Client: The site on this WG repeat-containing protein from the Chryseobacterium group mixes glutamates and lysines with aromatic and aliphatic side chains. How does an antibody Fv satisfy those charges while fitting the nonpolar surfaces between them?

Target: MNYPILKIERLSQTSTTKFCFMENIFVYSSENFYGLIAYNFKTIIPPTYEEILPAFTHHFWGCKNEKWKLHNFENIEINNKQFEEVETFQNGYACVSKNGKTFGFVDRNGNFKIPAHYLKGQHLGNCLFAVGKDIQGKLKYGIIDLKEELILPYLFDEIPTFTDVALLLLKRRKPLREWLRL

Starting Fv: VH: EVQLVESGGDLVKPGGSLKLSCAASGFAFSNQYMSWVRQTPDKRLEWVATINPKGSDTYYPDTVKGRFTISRDNAKNTLYLQMSSLKSEDTAMYYCTRAKKSYTKNTLRLDYWGQGTSVTVSS VL: NIMMTQSPSSLAVSAGEKVTMNCKSSQSLTDPYDGAKTLAWYQQKPGQSPKLLIYWASTRRSGVPDRFTGSGSGTDFTLTISSVQTEDLAVYYCHQISMNIPQTFGGGTKLEIK

Predicted starting complex, target first:
């Protein structure tokens, strides 16, 4: 009987964000598989997943056979949905894709709130979402809200930054004191 | 269906320049690392260049560094390789590849390859 | 840079036989922090582009038949075909896939079917 080799490092100097999963929770590995272990050496998730990413509090994305599923810290799948691409949740939503081609946003239960019909997606914070569409044969980016209402039209060749949004708002509003409130 | 279609291969003289293109479809091109790999006449494979999804980071082996430039146009789903100061040892079939990144393992595997475009450097 | 040496350079076998081919690296391909094995295998059939078979030393890509098995660690890696089929005629390449070092390929092993 062979015990897994534990690679427990504080990661204080270099890779803490990659291996320090949450407060007092660390990523550890055996062979090509990853799990989660607490500071007191209690195993939370045994080495099970080929890739692992934080999702939100006490939840993670586990990857097997190139498919991501949302799990809690009891290693229970939140639902039966699987995705080819995922990201960490921001403000209760995560950008995901079931086919690697079209993107949408799911809630903490793994259910789509913004359907997967965009060519690219990125949560910008404050429930503003940069999304890509094919406009006359070119990939263009706009910004939508949670109801899929356009906040900024599909005019950008790259994902808009906060500065891009601020500049566009400044062009639409003239009073200087309103620009300073951002 | 993922497709990668290279073009721009040609016969050029030593010291010449050539720009290769790769049209990508069937996947979210702007989310993926991309690479160029060449196969020389003796059938050896050589990595030539890699570019990150945003296009801000590029990587080259010493054999081509300073002579080749990888670039991408994410609006057109197109990858490029600008080659200059070409030498006879640059003669090869040039493949466009999608490089699947594992952030957990920090690896790049070449999970899709185009059919290649032939470059011959000869006087 | 890491040198990748494949052996044998070629071999010929009859259909149904077991084939083993080797890839040796000049430095360890085991990540010192998480133990990840940063090696991949590609198959290139005549007239075709290479195709990814195995990554992380032993993980088969989806759709690759079970007869293909990757193994090994450190500097020594093996691709095994348990019962060779006629369509397995190809050149097989190993590839170091870590982003921490320049990518290099082995010289290839040509498999012929008698």
């Amino acid at each position: 009987m062979n015990y897994p080799i534990l690679k427990i490092e504080r990661l204080s100097q270099t890779s803490t964000t990659k291996f320090c999963f949450m407060e007092n929770i660390f990523v550890y590995s055996s062979e090509n598989f990853y799990g989660l272990i607490a500071y007191n050496f209690k195993t939370i998730i045994p080495p099970t997943y080929e890739e692992i990413l934080p999702a939100f509090t006490h939840h993670f994305w586990g990857c097997k056979n190139e498919k991501w599923k949302l799990h809690n810290f009891e290693n229970i799948e939140i639902n039966n949905k699987q995705f080819e691409e995922v990201e960490t949740f921001q403000n209760g939503y995560a950008c995901v894709s079931k086919n690697g081609k079209t993107f949408g946003f799911v809630d903490r239960n793994g259910n789509f709130k913004i359907p997967a019909h965009y060519l690219k997606g990125q949560h910008l914070g404050n429930c503003l979402f940069a999304v890509g569409k094919d406009i006359q044969g070119k990939l263009k980016y706009g910004i939508i809200d949670l109801k899929e209402e356009l906040i900024l039209p599909y005019l950008f060749d790259e994902i808009p930054t906060f500065t891009d949004v601020a500049l566009l708002l400044l062009k639409r509003r003239k009073p200087l004191r309103e620009w300073l409130r951002l | 269906e993922v497709q990668l279609v290279e073009s721009g291969g040609d016969l050029v003289k030593p010291g010449g320049s050539l720009k290769l293109s790769c049209a990508a479809s069937g996947f979210a091109f702007s989310n993926q690392y991309m690479s160029w790999v060449r196969q020389t006449p003796d059938k050896r494979l050589e990595w030539v260049a890699t570019i990150n999804p945003k296009g801000s980071d590029t990587y080259y082996p010493d054999t081509v560094k300073g002579r080749f430039t990888i670039s991408r146009d994410n609006a057109k789903n197109t990858l490029y390789l600008q080659m200059s100061s070409l030498k006879s040892e640059d003669t090869a079939m040039y493949y466009c590849t999608r490089a699947k990144k594992s952030y957990t393992k920090n690896t790049l595997r070449l999970d899709y390859w185009g059919q290649g475009t032939s470059v011959t450097v000869s006087s | 840079n890491i040198m990748m040496t494949q052996s044998p350079s070629s071999l010929a076998v009859s259909a149904g036989e077991k084939v083993t081919m080797n890839c040796k690296s000049s430095q360890s391909l085991t990540d010192p922090y998480d133990g990840a094995k940063t090696l991949a295998w590609y198959q290139q059939k005549p007239g075709q582009s290479p195709k990814l078979l195995i990554y992380w030393a032993s993980t088969r890509r989806s759709g690759v038949p079970d007869r293909f098995t990757g193994s090994g660690s450190g500097t020594d890696f093996t691709l095994t075909i348990s019962s060779v089929q006629t369509e397995d005629l190809a050149v097989y390449y190993c590839h170091q896939i870590s982003m921490n070092i320049p990518q290099t390929f082995g010289g290839g092993t040509k498999l012929e079917i008698k």

Consultant: All structures and binding outcomes here come from computation, and none from measurement. HC and LC mark the antibody's heavy and light chains, and numbering runs sequentially along each chain.

Client: The first trial pairs HC A28S in CDR-H1 with HC Y103R in CDR-H3. Ala28 makes a backbone hydrogen bond with target Gly100 and rests on Phe103, while Tyr103 only grazes target Glu51. What happens?

Consultant: The pair is computed to be favorable and becomes the working design. Ser28 keeps alanine's contacts. Arg103 lies against target Leu53 and Trp68, forms a salt bridge with Glu87, and hydrogen-bonds to Glu51 and the Val86 backbone. A long chain with a charged tip plausibly suits this mixed patch, though the trial cannot separate the two substitutions.

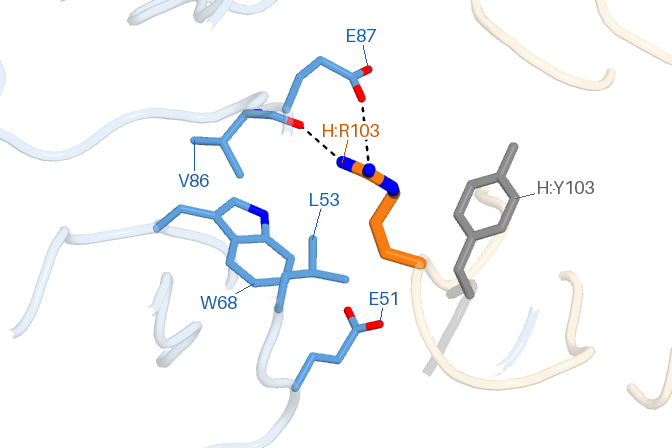
HC Y103R with target Glu51, Leu53, Trp68, Val86 and Glu87, the old side chain in gray, the new in orange and the target in blue. These views use one predicted model apiece and draw its polar contacts as dashes; the text counts only contacts that most of the models share.

Client: What if HC S28Q and HC R103Q replace the residues making those contacts?

Consultant: That scores below the working design. Gln28 lies against target Lys101 and Leu119, giving up Gly100 and Phe103. Gln103 keeps Leu53, Trp68 and Val86 but loses the Glu87 salt bridge and the bond to Glu51. Either change could be responsible.

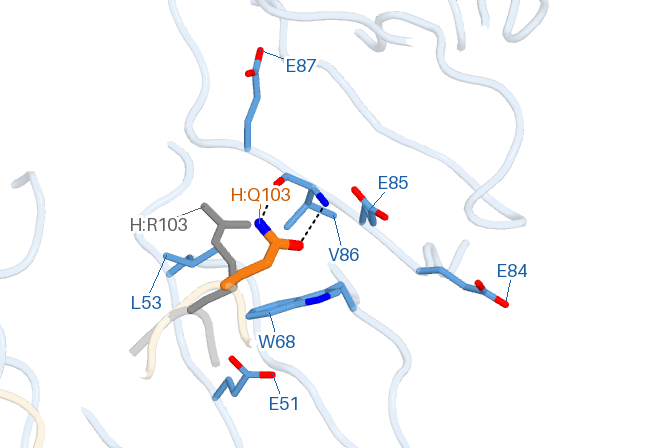
HC R103Q with target Glu51, Leu53, Trp68, Val86 and Glu87.

Client: LC Thr59 in CDR-L2 hardly reaches target Glu50. How does T59R fare?

Consultant: It is computed to be unfavorable, although Arg59 forms a salt bridge with Glu50 and a hydrogen bond with target Asn65. Those contacts do not explain the result. Perhaps they fail to repay the cost of desolvating and immobilizing an arginine.

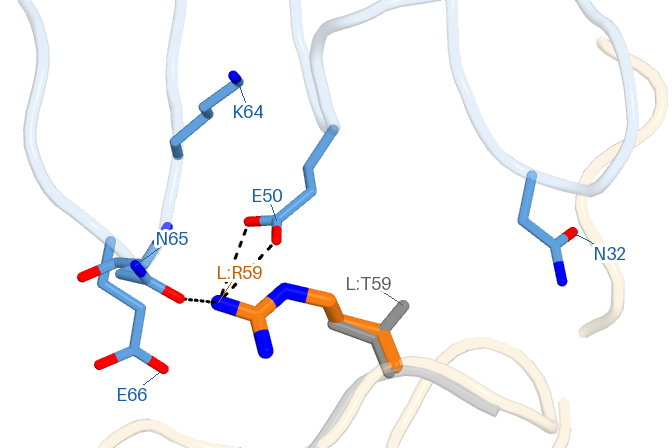
LC T59R with target Asn32, Glu50, Lys64, Asn65 and Glu66.

Client: Next is HC S30Y with HC R103Q. Ser30 in CDR-H1 skims target Lys120, Leu139 and Tyr141, and Arg103 pairs with Glu87.

Consultant: Together they score below the working design. Tyr30 packs against target Leu119, Lys120 and Leu139 and adds hydrogen bonds to the backbone there. Gln103 hydrogen-bonds to Trp68 but loses Val86 and Glu87. The missing charge is a recurring suspect, though tyrosine's own effect is unknown.

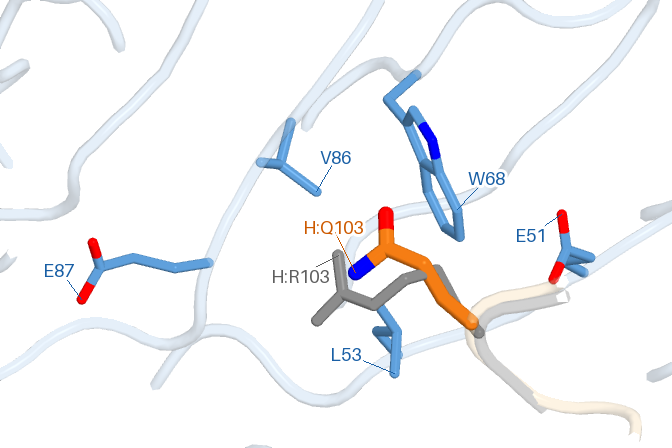
HC R103Q with target Glu51, Leu53, Trp68, Val86 and Glu87.

Client: And LC S58I, where the CDR-L2 serine brushes target Asn32?

Consultant: It scores about level, so the working design stays. Ile58 makes only glancing contact with target Glu31, Asn32 and Phe33, probably too little to bury its nonpolar surface.

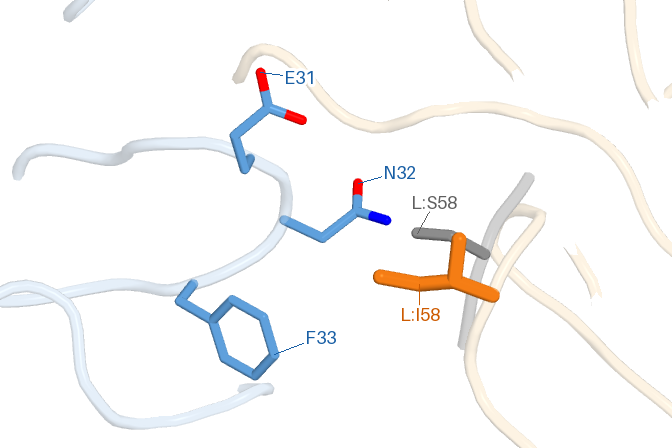
LC S58I with target Glu31, Asn32 and Phe33.

Client: HC Asn31 in CDR-H1 rests on target Lys120 and hydrogen-bonds to it. What does N31Y do?

Consultant: The substitution is computed to be unfavorable. Tyr31 packs on target Phe103 and Lys120 and trades the Lys120 hydrogen bond for one to the Gly121 backbone. The ring may be awkward to accommodate despite those contacts.

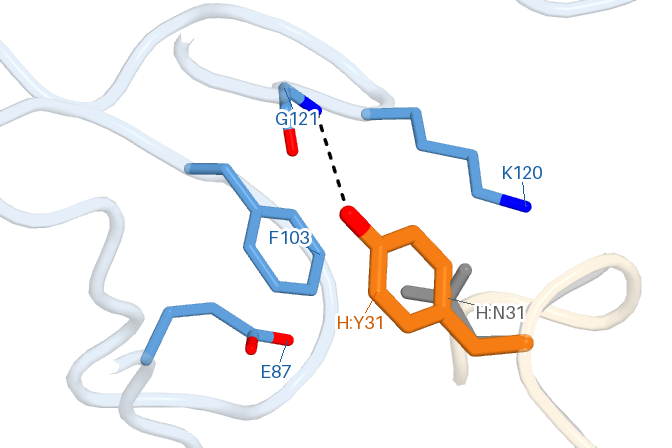
HC N31Y with target Glu87, Phe103, Lys120 and Gly121.

Client: What about HC K54H in CDR-H2, where lysine forms a salt bridge with target Glu158?

Consultant: Histidine scores below lysine. It still touches Glu158, but the salt bridge is gone, presumably because histidine is shorter and mostly uncharged.

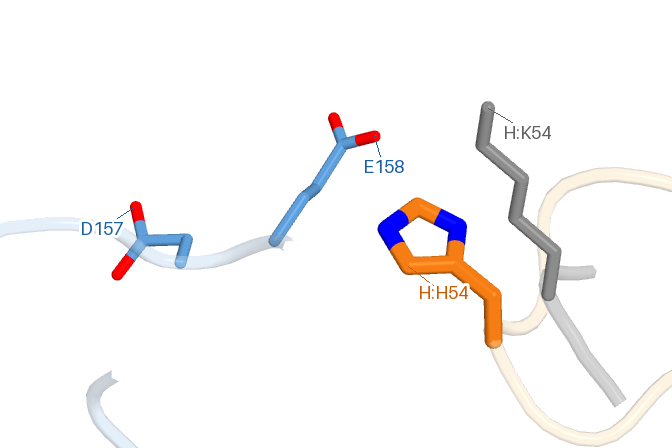
HC K54H with target Asp157 and Glu158.

Client: Now HC R103L alone, at the arginine spanning target Leu53, Trp68 and Glu87?

Consultant: This is computed to be unfavorable. Leu103 keeps Trp68 and its own backbone's bond to Glu51, but loses Leu53, Val86 and Glu87. As a single substitution, it shows that arginine matters here. Both reach and charge probably count, which also fits the glutamine trials.

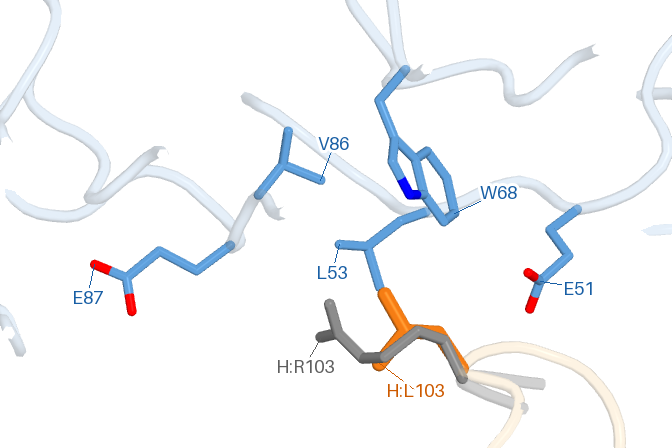
HC R103L with target Glu51, Leu53, Trp68, Val86 and Glu87.

Client: Another trial combines HC S102F and LC Y33I. Ser102 in CDR-H3 hydrogen-bonds to target Glu51, and Tyr33 in CDR-L1 lightly touches target Lys7 and Glu9.

Consultant: It scores far below the working design, and no reliable arrangement of the complex emerges. Phenylalanine cannot supply serine's side-chain hydrogen bond and might crowd the loop, but the isoleucine cannot be cleared of blame.

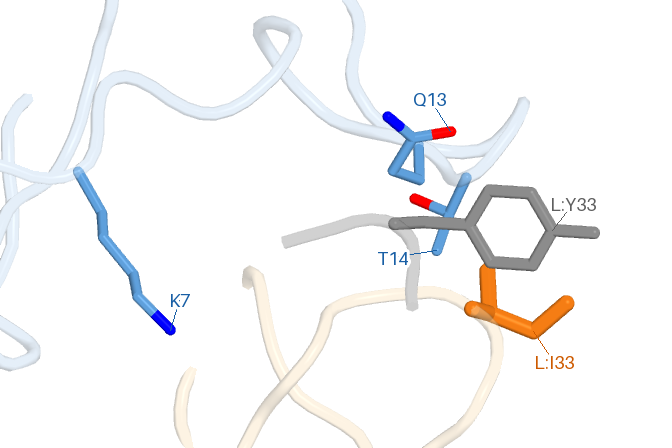
LC Y33I with target Lys7, Gln13 and Thr14.

Client: How about LC P32R with LC Y55G? In the working design, Pro32 in CDR-L1 just reaches target Lys7, and framework Tyr55 grazes target Glu50 and Glu66.

Consultant: The combination is computed to be unfavorable. Neither new residue holds a lasting contact with the target. So little contact is lost that the cause may be internal, since proline restrains a loop and tyrosine can support its neighbors.

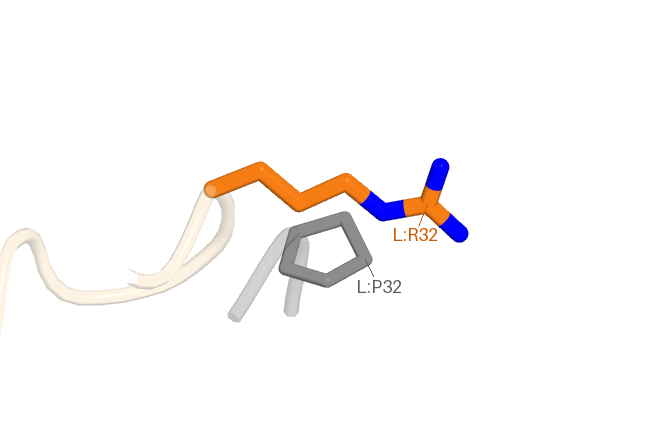
LC P32R, with no target residue near enough to be drawn.

Client: LC Lys37 in CDR-L1 has only slight contact with target Glu31 and Asn32 at this stage. What comes of K37Y?

Consultant: It is computed to be roughly neutral and is not kept. Tyr37 merely brushes Asn32, suggesting that neither side chain contributes much here.

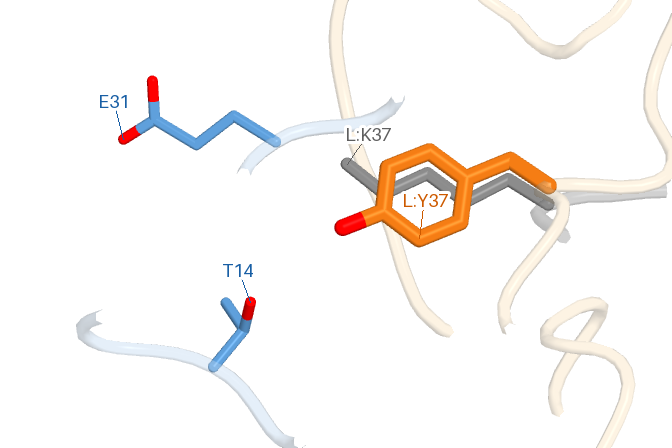
LC K37Y with target Thr14 and Glu31.

Client: And HC N31G, at the asparagine that bonds to target Lys120?

Consultant: Glycine scores about the same, so asparagine stays. Gly31 scarcely touches Lys120, which makes that hydrogen bond look dispensable. Tyrosine's setback therefore more likely comes from its bulk than from losing the bond.

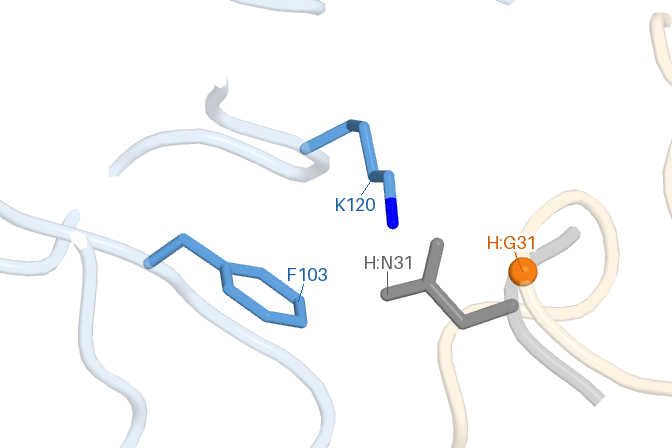
HC N31G with target Phe103 and Lys120.

Client: What of HC F27G with LC T59G? Phe27 in CDR-H1 skims target Gly100 and Lys101, and Thr59 skims Glu50.

Consultant: The pair scores on a par with the working design and is not carried forward. Both glycines keep the same faint contacts, while LC Tyr55 engages target Glu50. Neither original side chain appears essential, although opposing effects could cancel.

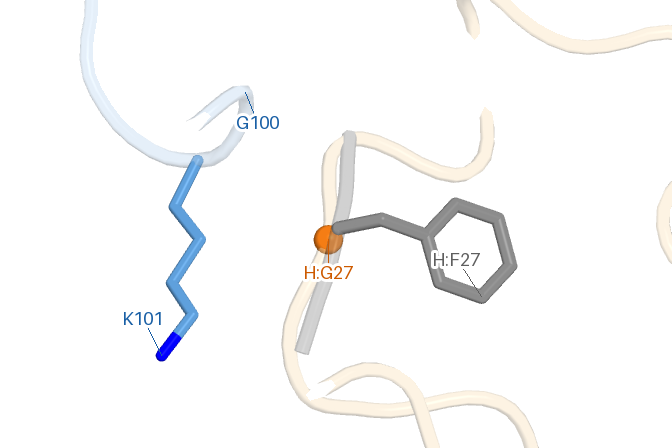
HC F27G with target Gly100 and Lys101.

Client: HC Thr104 in CDR-H3 hydrogen-bonds to target Glu51 through both backbone and side chain. How does T104N compare?

Consultant: It scores above the working design and replaces it. Asn104 gives up those bonds, packs against target Tyr34, Glu51 and Ile52, and hydrogen-bonds to the Ile52 backbone. Its amide may fit this strand edge better, though threonine makes similar contacts in the starting design. Elsewhere, HC Ser30 bonds to target Lys120 and HC Ala75 regains a backbone bond with target Leu139, so the gain may be distributed.

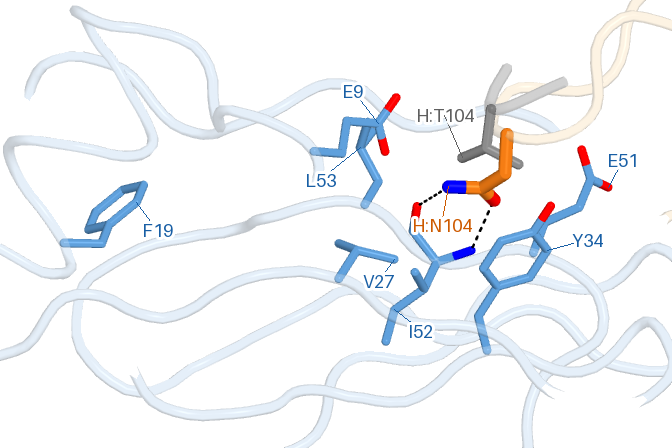
HC T104N with target Tyr34, Glu51, Ile52 and Leu53.

Client: Which design comes out best overall?

Consultant: The one carrying HC A28S, Y103R and T104N. It scores far above the start, and its interface is predicted with confidence.

Final Fv: VH: EVQLVESGGDLVKPGGSLKLSCAASGFSFSNQYMSWVRQTPDKRLEWVATINPKGSDTYYPDTVKGRFTISRDNAKNTLYLQMSSLKSEDTAMYYCTRAKKSRNKNTLRLDYWGQGTSVTVSS VL: NIMMTQSPSSLAVSAGEKVTMNCKSSQSLTDPYDGAKTLAWYQQKPGQSPKLLIYWASTRRSGVPDRFTGSGSGTDFTLTISSVQTEDLAVYYCHQISMNIPQTFGGGTKLEIK

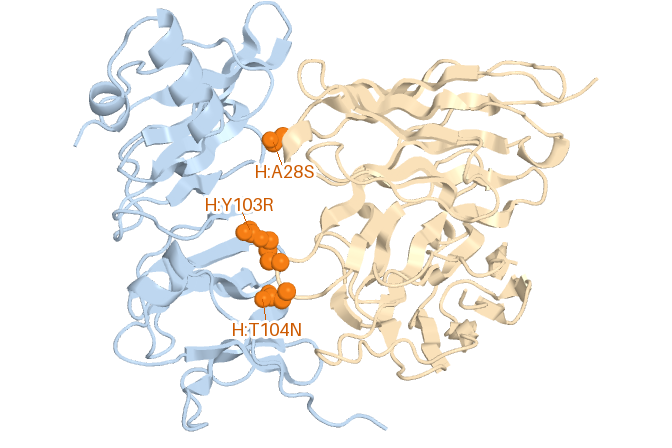
The final complex, with the target in pale blue, the binder in pale orange and the side chains that differ from the start as orange spheres.

Client: So what does this target want from a binder?

Consultant: The predictions favor an interface centered on CDR-H3. HC position 103 suits arginine, long enough to cross target Leu53 and Trp68 and charged to meet Glu87. Position 104 prefers asparagine to threonine beside the target's Ile52 backbone. Around them, HC Ser102 bonds to target Glu51, HC Lys105 to the backbone of Asn32 and Glu50, and HC Arg109 pairs with Glu66, although none is tested alone.

Further out, small residues at HC 28 preserve the backbone bond to target Gly100, HC 31 accepts asparagine or glycine, and HC 54 favors lysine over histidine. LC Asp34 and Trp56 add contacts around target Tyr34 and Asn32.

The predictions argue against an uncharged residue at HC 103, tyrosine at HC 31, arginine at LC 59, the LC P32R and Y55G pair, and especially HC S102F with LC Y33I. Extra contacts at the edges do not reliably improve predicted binding, even when they include a salt bridge.